# Mutations in a nanobody designed against the copper chaperone CopZ

An aspartate sits on a loop just beyond a helix of the copper chaperone CopZ, in a site that also takes in a second loop and an acidic helix. Here a nanobody directed at this site is mutated step by step, and each variant is compared with the best design so far, the current lead. All structures and binding changes are computed predictions, not laboratory measurements.

Target sequence: MSDKLTLNIGGMTCNHCKMKVEKALKTLDGVQDVQINLEAGQADVSYDGSKISESDLKAVVGDAGYEVK

Starting nanobody: QVKLEESGGGSVQTGGSLRLTCAASGRAISRYDVGWFRQAPGKEREFVSGISSSGSILGYADSVKGRFTISRDNAKNTVDLQMNSLKPEDTAIYYCAANIRPKDPYDDEMYLYWGQGTQVTVSS

Predicted complex (target, then binder):
Amino acid sequence: MSDKLTLNIGGMTCNHCKMKVEKALKTLDGVQDVQINLEAGQADVSYDGSKISESDLKAVVGDAGYEVK
Amino acid sequence: QVKLEESGGGSVQTGGSLRLTCAASGRAISRYDVGWFRQAPGKEREFVSGISSSGSILGYADSVKGRFTISRDNAKNTVDLQMNSLKPEDTAIYYCAANIRPKDPYDDEMYLYWGQGTQVTVSS
Repeated sequence: MSDKLTLNIGGMTCNHCKMKVEKALKTLDGVQDVQINLEAGQADVSYDGSKISESDLKAVVGDAGYEVK
Repeated sequence: QVKLEESGGGSVQTGGSLRLTCAASGRAISRYDVGWFRQAPGKEREFVSGISSSGSILGYADSVKGRFTISRDNAKNTVDLQMNSLKPEDTAIYYCAANIRPKDPYDDEMYLYWGQGTQVTVSS
């Protein structure tokens, strides 16, 4: 079963920023798909909630240096 | 946010023992899976051992199996690597690394947080 989360991310304003966020999320077991919309400042994440939590996804983005709104 | 620092490295003779410690600060180590990696001069960095946030052993490299033991102590905020029966080929810089739940615990690219490394030298 796949869970979905849209993260609102402050400070993600360039392609380098997008790549850092995408890479960090993709290191996590349970993350199935990551789609970054730079214009909206959003990441759409599909994930297995039995392996990884919403709070873990947010923590990884925050640790990469970006604000999760 | 989590900072990692390795200690316990040094020089020993073949057959000796060392205990490496990976100390975390800023965040509790209990949140993370932790891996030990090593890099010998002129070689690529390789997986040594890993332990999950829950304390389950993620694995040992075949070259160290039976000689090294990984453990965690959440009260001390550390992960240790006990290295017994050391051989000259164990000579390397040893790094601890962490991520919440790395997709492949054997792959160093799946770890976001890294210590500075500690030198281990095993003489004949």

Numbering is sequential along each chain rather than by an antibody scheme, and mutations always refer to the binder.

## CDR3 along the target's loops and helices

The first step, Y32V in CDR1 with K103R in CDR3, is expected to improve binding. Tyr32 only grazes target Asp63, and valine makes no lasting contact. Arg103 keeps the lysine's backbone hydrogen bond with target Thr27 and its packing on Leu28, loses the packing on Asp29, and adds hydrogen bonds to the backbone of Lys26, Leu28 and Val31. A guanidinium group suits the free carbonyls at the end of a helix, although this step does not separate the two mutations. Both are carried forward.

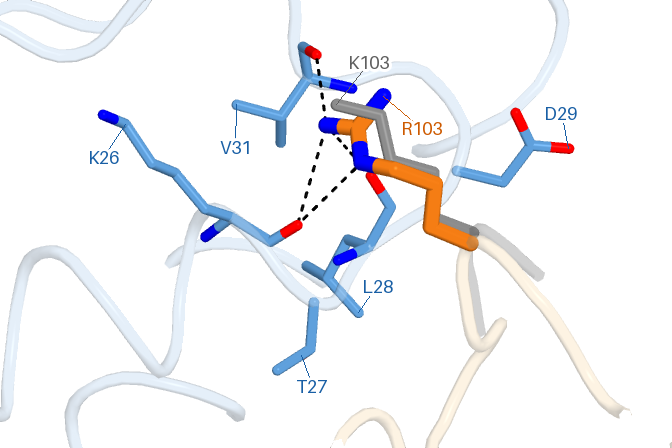
K103R beside target Lys26, Thr27, Leu28, Asp29 and Val31, with the old side chain gray, the new one orange and target residues blue. The close-ups each come from a single predicted structure, whose polar contacts are dashed; a bond that most other predictions lack is treated as absent in the text.

With I100R installed in CDR3, the binder is predicted to be inferior. Ile100 packs on target Asp56 and Val60, whereas the arginine variant cannot be placed reliably, so its contacts offer no explanation. The lead keeps isoleucine.

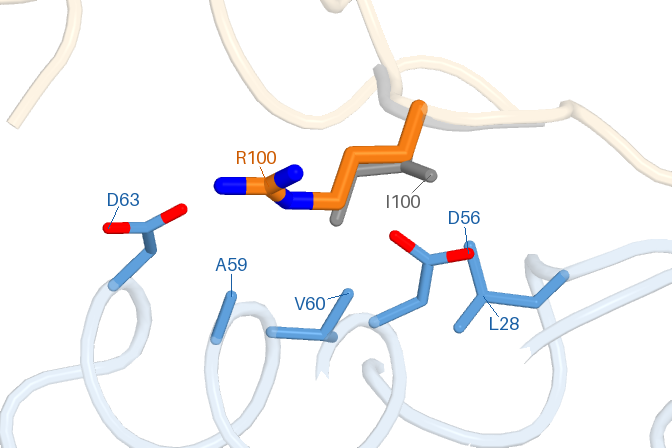
I100R with target Leu28, Asp56, Ala59, Val60 and Asp63.

Following I100M and R101S, both in CDR3, the nanobody is expected to bind less tightly. In the lead, Arg101 forms a salt bridge and a backbone hydrogen bond with target Asp29, and packs on that residue, Lys51 and Ile52. Serine lacks the charge and reach for this role, but the variant's position is uncertain and methionine may also contribute. Neither is kept.

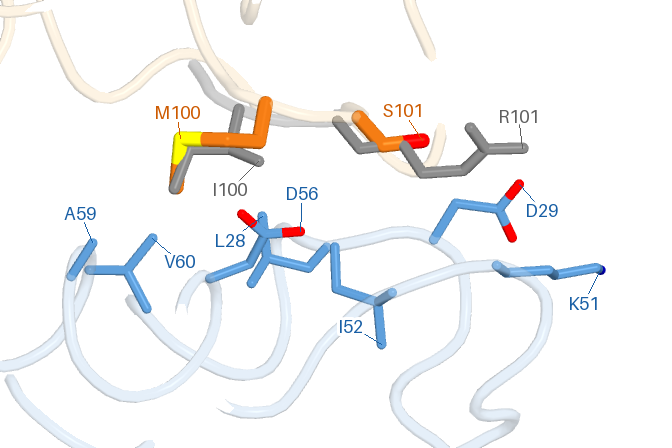
R101S and I100M with target Leu28, Asp29, Lys51, Ile52, Asp56, Ala59 and Val60.

## The end of CDR3 and the helical face

Y113R is a predicted gain for binding. Tyr113 packs on target Asp63 and hydrogen-bonds to its backbone, and arginine retains only the packing. Nearby, binder Met110 now rests on target Thr27, and binder Leu112 reaches Asp63. The gain may reflect this resettling of CDR3, or a positive charge near an acidic helix, though no salt bridge appears. Arg113 joins the lead.

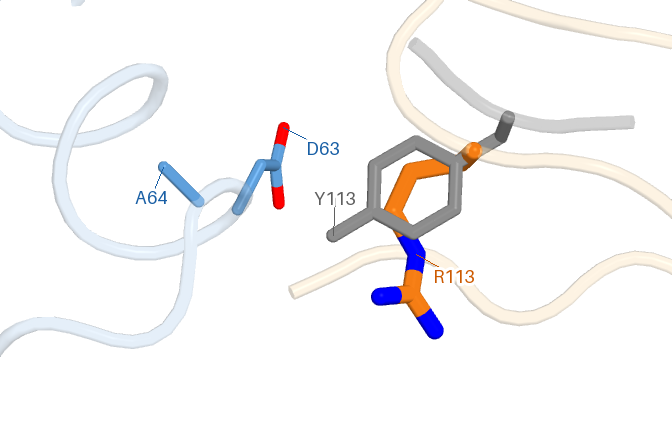
Y113R with target Asp63 and Ala64.

The CDR3 pair I100L and L112Y greatly weakens predicted binding. In the lead, Ile100 lies against target Asp56 and Ala59, and Leu112 against Ala24, Val60 and Asp63. No dependable complex emerges for the variant. Tyrosine may be too bulky for the patch between the helices, but its effect cannot be separated from that of Leu100. Both are dropped.

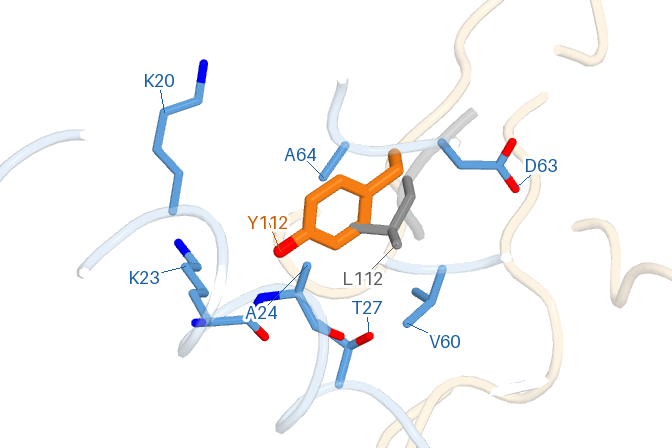
L112Y with target Lys20, Lys23, Ala24, Thr27, Val60, Asp63 and Ala64.

## CDR3 around target Thr27 and Asp29

M110L is expected to weaken binding. Both side chains pack on target Thr27, so the contacts do not account for the difference. The unbranched, flexible methionine may simply fit better, and it stays.

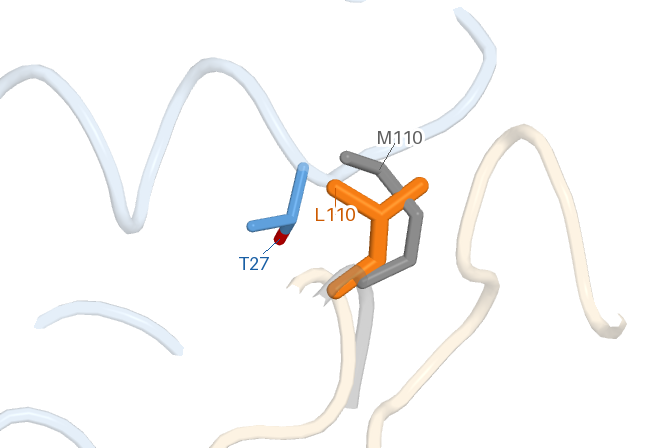
M110L with target Thr27.

With N99L installed, the binder is modelled as far inferior. Asn99 hydrogen-bonds to target Thr27, and the leucine variant has no well-defined placement. Leucine is similar in size but cannot hydrogen-bond through its side chain, which suggests that polarity matters here. Asn99 is retained.

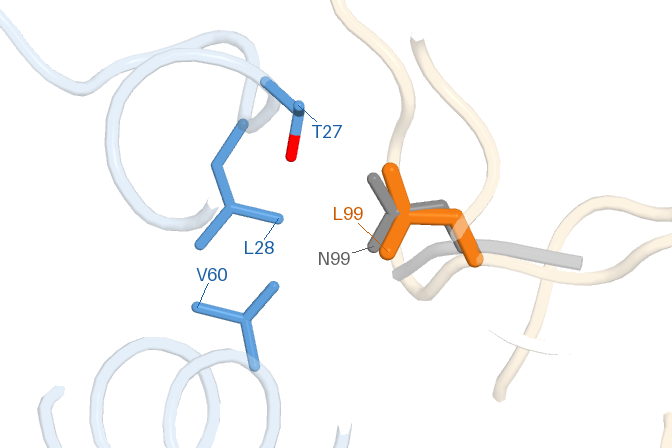
N99L with target Thr27, Leu28 and Val60.

Following R101N, the nanobody is predicted to hold the target less tightly. The backbone hydrogen bond with target Asp29 survives, but the salt bridge and the packing on Asp29, Lys51 and Ile52 disappear. Binder Arg103 also lifts off target Leu28. Backbone pairing alone seems insufficient without a long, charged side chain bridging the two target loops, and the lead is unchanged.

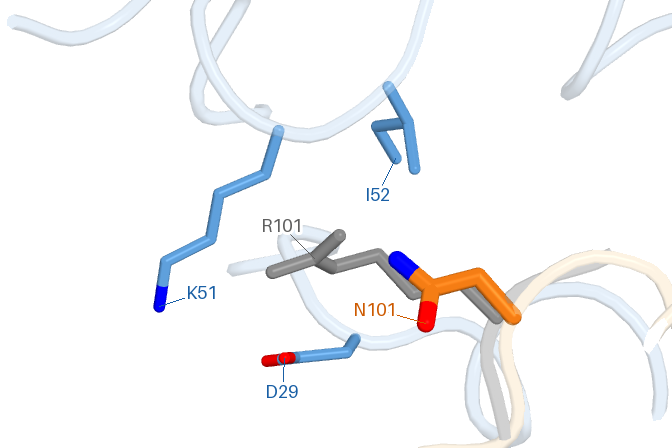
R101N with target Asp29, Lys51 and Ile52.

P102R is a large predicted loss for binding. Pro102 only brushes target Thr27 and Asp29, yet the arginine variant cannot be positioned with confidence. Lost contacts hardly explain this. Proline may instead shape the backbone between binder Arg101 and Arg103, both of which pair with the target's main chain. It remains in place.

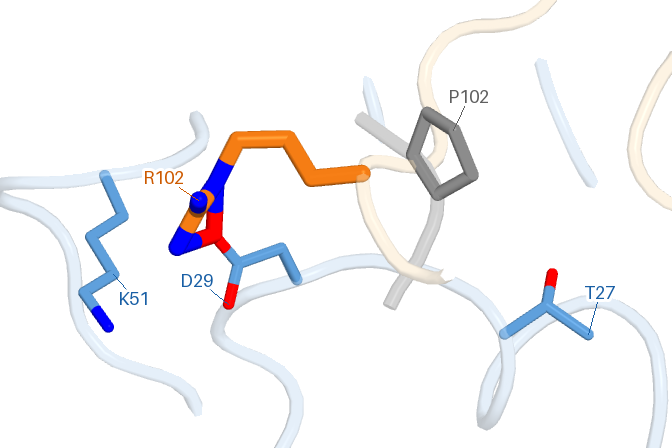
P102R with target Thr27, Asp29 and Lys51.

## CDR1, CDR3 and the acidic helix

R27E, in CDR1, leaves predicted binding essentially unchanged. Binder Arg27 forms a salt bridge with target Asp63, whereas glutamate finds no steady partner. Binder Arg113 takes over that bridge, which may explain why the charge reversal is tolerated, while binder Arg103 loses its packing on target Leu28. The mutation is not adopted.

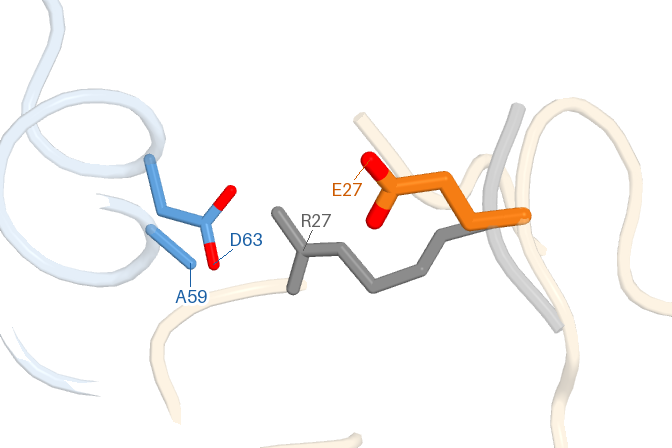
R27E with target Ala59 and Asp63.

Together, I100G and L112V in CDR3 are expected to weaken binding. Glycine gives up the packing on target Asp56 and Ala59 and scarcely reaches Leu28. Valine keeps target Ala24 and Val60 but loses Asp63. Binder Gln1 and Val2 pick up contacts with Asp63, while binder Arg101 trades its packing on target Lys51 and Ile52 for a hydrogen bond to the Lys51 backbone. The smaller residues probably leave the interface underfilled, and neither is kept.

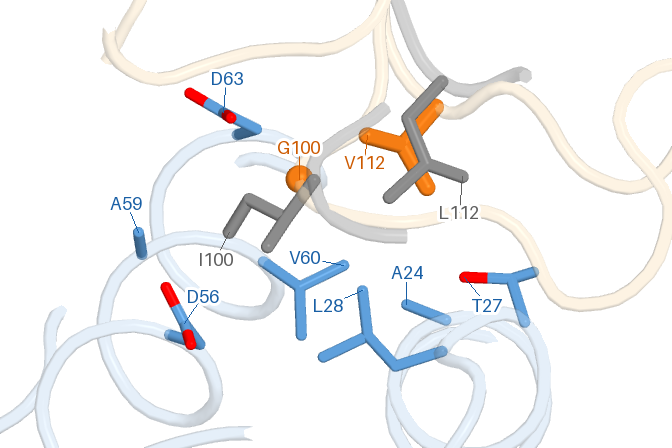
L112V and I100G with target Ala24, Thr27, Leu28, Asp56, Ala59, Val60 and Asp63.

With R27A in CDR1 and I100R in CDR3 installed, the binder is predicted to be superior. Ala27 gives up the salt bridge with target Asp63. Arg100 packs on target Asp56 and Ala59, as isoleucine does, and adds a salt bridge with Asp56. Because I100R alone fares worse in the earlier lead, its value appears to depend on context. This variant also differs by Arg113 and Ala27, and removing Arg27 may ease crowding of positive charge, though that is untested. Both mutations enter the lead.

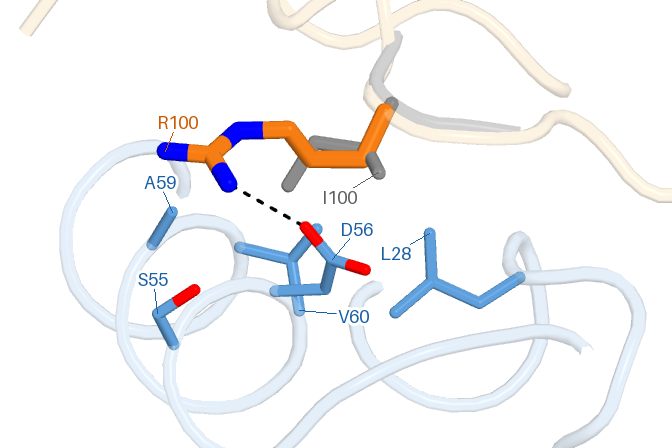
I100R with target Leu28, Ser55, Asp56, Ala59 and Val60.

Following V32Y, which restores the original CDR1 residue, the nanobody is expected to bind more tightly. Valine makes no stable contact, but tyrosine now packs on target Asp63 and hydrogen-bonds to it, and the backbone of binder Val2 also bonds to Asp63. Tyr32 only grazes this aspartate in the starting design, so the intervening mutations may have made room for it. The result hints that K103R drives the gain in the first step. Tyr32 is carried forward.

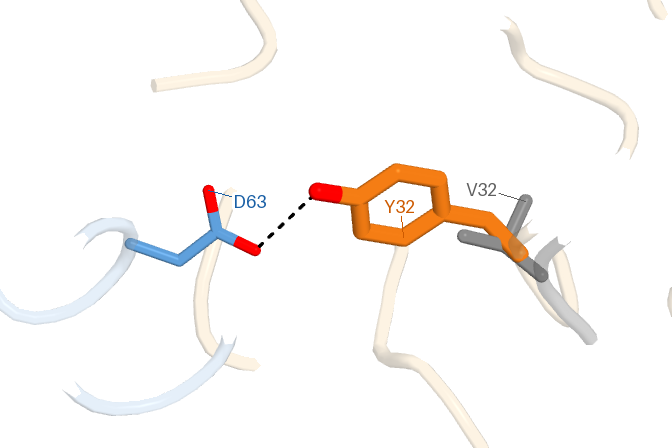
V32Y with target Asp63.

## CDR3 and the target's two loops

R101G with P102V is a large predicted loss for binding. Gly101 keeps only the backbone hydrogen bond with target Asp29, giving up the salt bridge and all contact with Lys51 and Ile52. Val102, like proline, lies lightly against target Thr27 and Asp29. New packing of binder Arg100 on target Val60 does not compensate. Lost contacts and a more flexible loop may both contribute, and the pair is discarded.

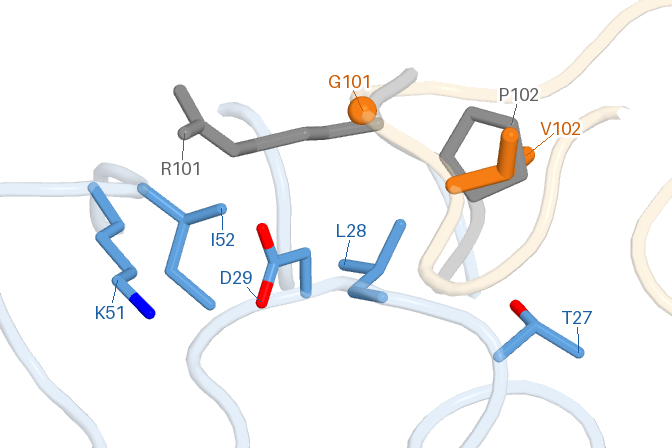
R101G and P102V with target Thr27, Leu28, Asp29, Lys51 and Ile52.

Combining R101F and L112R sharply weakens predicted binding. The variant has no trustworthy placement, so any explanation rests on chemistry. Phenylalanine cannot form a salt bridge with target Asp29, and arginine brings a charge to where leucine meets the nonpolar target residues Ala24 and Val60. Either could be responsible, and the lead stands.

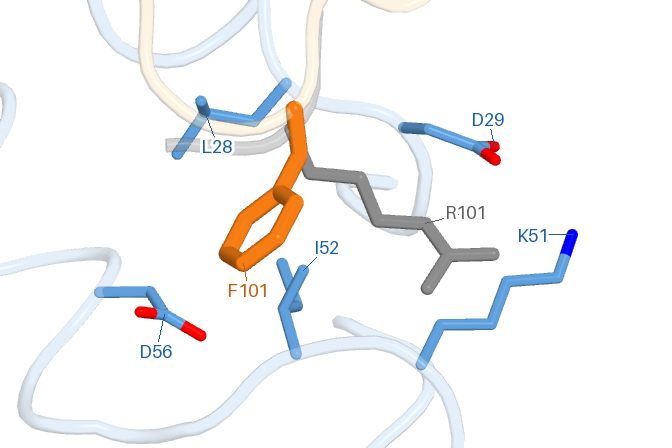
R101F with target Leu28, Asp29, Lys51, Ile52 and Asp56.

R101K with R103N is expected to weaken binding greatly. Lys101 keeps the hydrogen bonds to the backbone of target Asp29 and Lys51 and the packing on Ile52, but loses the salt bridge and the packing on Asp29 and Lys51. Asn103 still bonds to the backbone of target Lys26 and Thr27, but no longer engages Leu28, Asp29 or Val31. Arginine's reach and broad hydrogen-bonding head seem to matter at one or both positions. Neither mutation is kept.

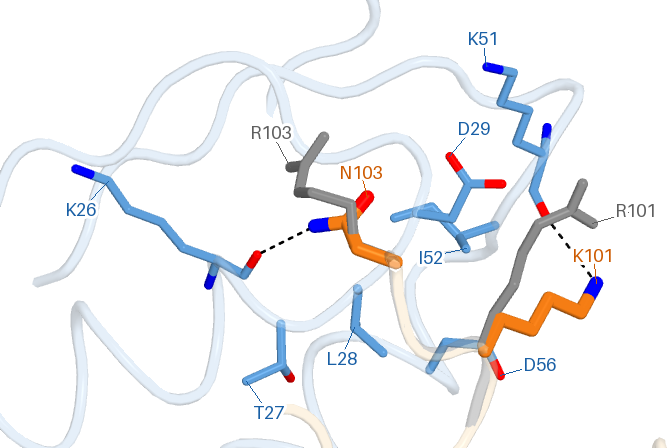
R101K and R103N with target Lys26, Thr27, Leu28, Asp29, Lys51, Ile52 and Asp56.

## The assembled interface

The best design carries R27A, I100R, K103R and Y113R, with Tyr32 restored. It is predicted to bind far better than the starting nanobody, and its interface is modelled with confidence.

Final nanobody: QVKLEESGGGSVQTGGSLRLTCAASGAAISRYDVGWFRQAPGKEREFVSGISSSGSILGYADSVKGRFTISRDNAKNTVDLQMNSLKPEDTAIYYCAANRRPRDPYDDEMYLRWGQGTQVTVSS

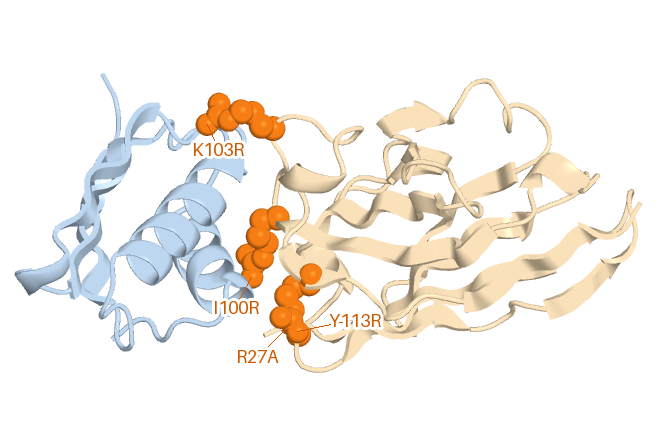
The final complex, with the target pale blue, the binder pale orange and side chains that differ from the start shown as orange spheres.

The predictions favor a CDR3 that follows the target's backbone from Lys26 to Val31. In the binder, this calls for Arg101 to pair with target Asp29 and reach Lys51 and Ile52, Arg103 to bond to backbone carbonyls, and Pro102 between them. Target Thr27 is best met by polar Asn99 and flexible Met110, and the patch at target Ala24 and Val60 by a medium-sized aliphatic residue such as Leu112.

On the acidic helix, the predictions favor positive charges and hydrogen-bond donors. Binder Arg31 and, in a suitable background, Arg100 form salt bridges with target Asp56, while binder Tyr32 and Arg113 meet target Asp63. Binder Arg27 appears dispensable. The changes to avoid are shortening or neutralizing Arg101, replacing Pro102, and putting leucine at binder positions 99 or 110. Smaller, aromatic or charged residues at binder position 112 also look unfavorable, though they are tested only alongside other mutations.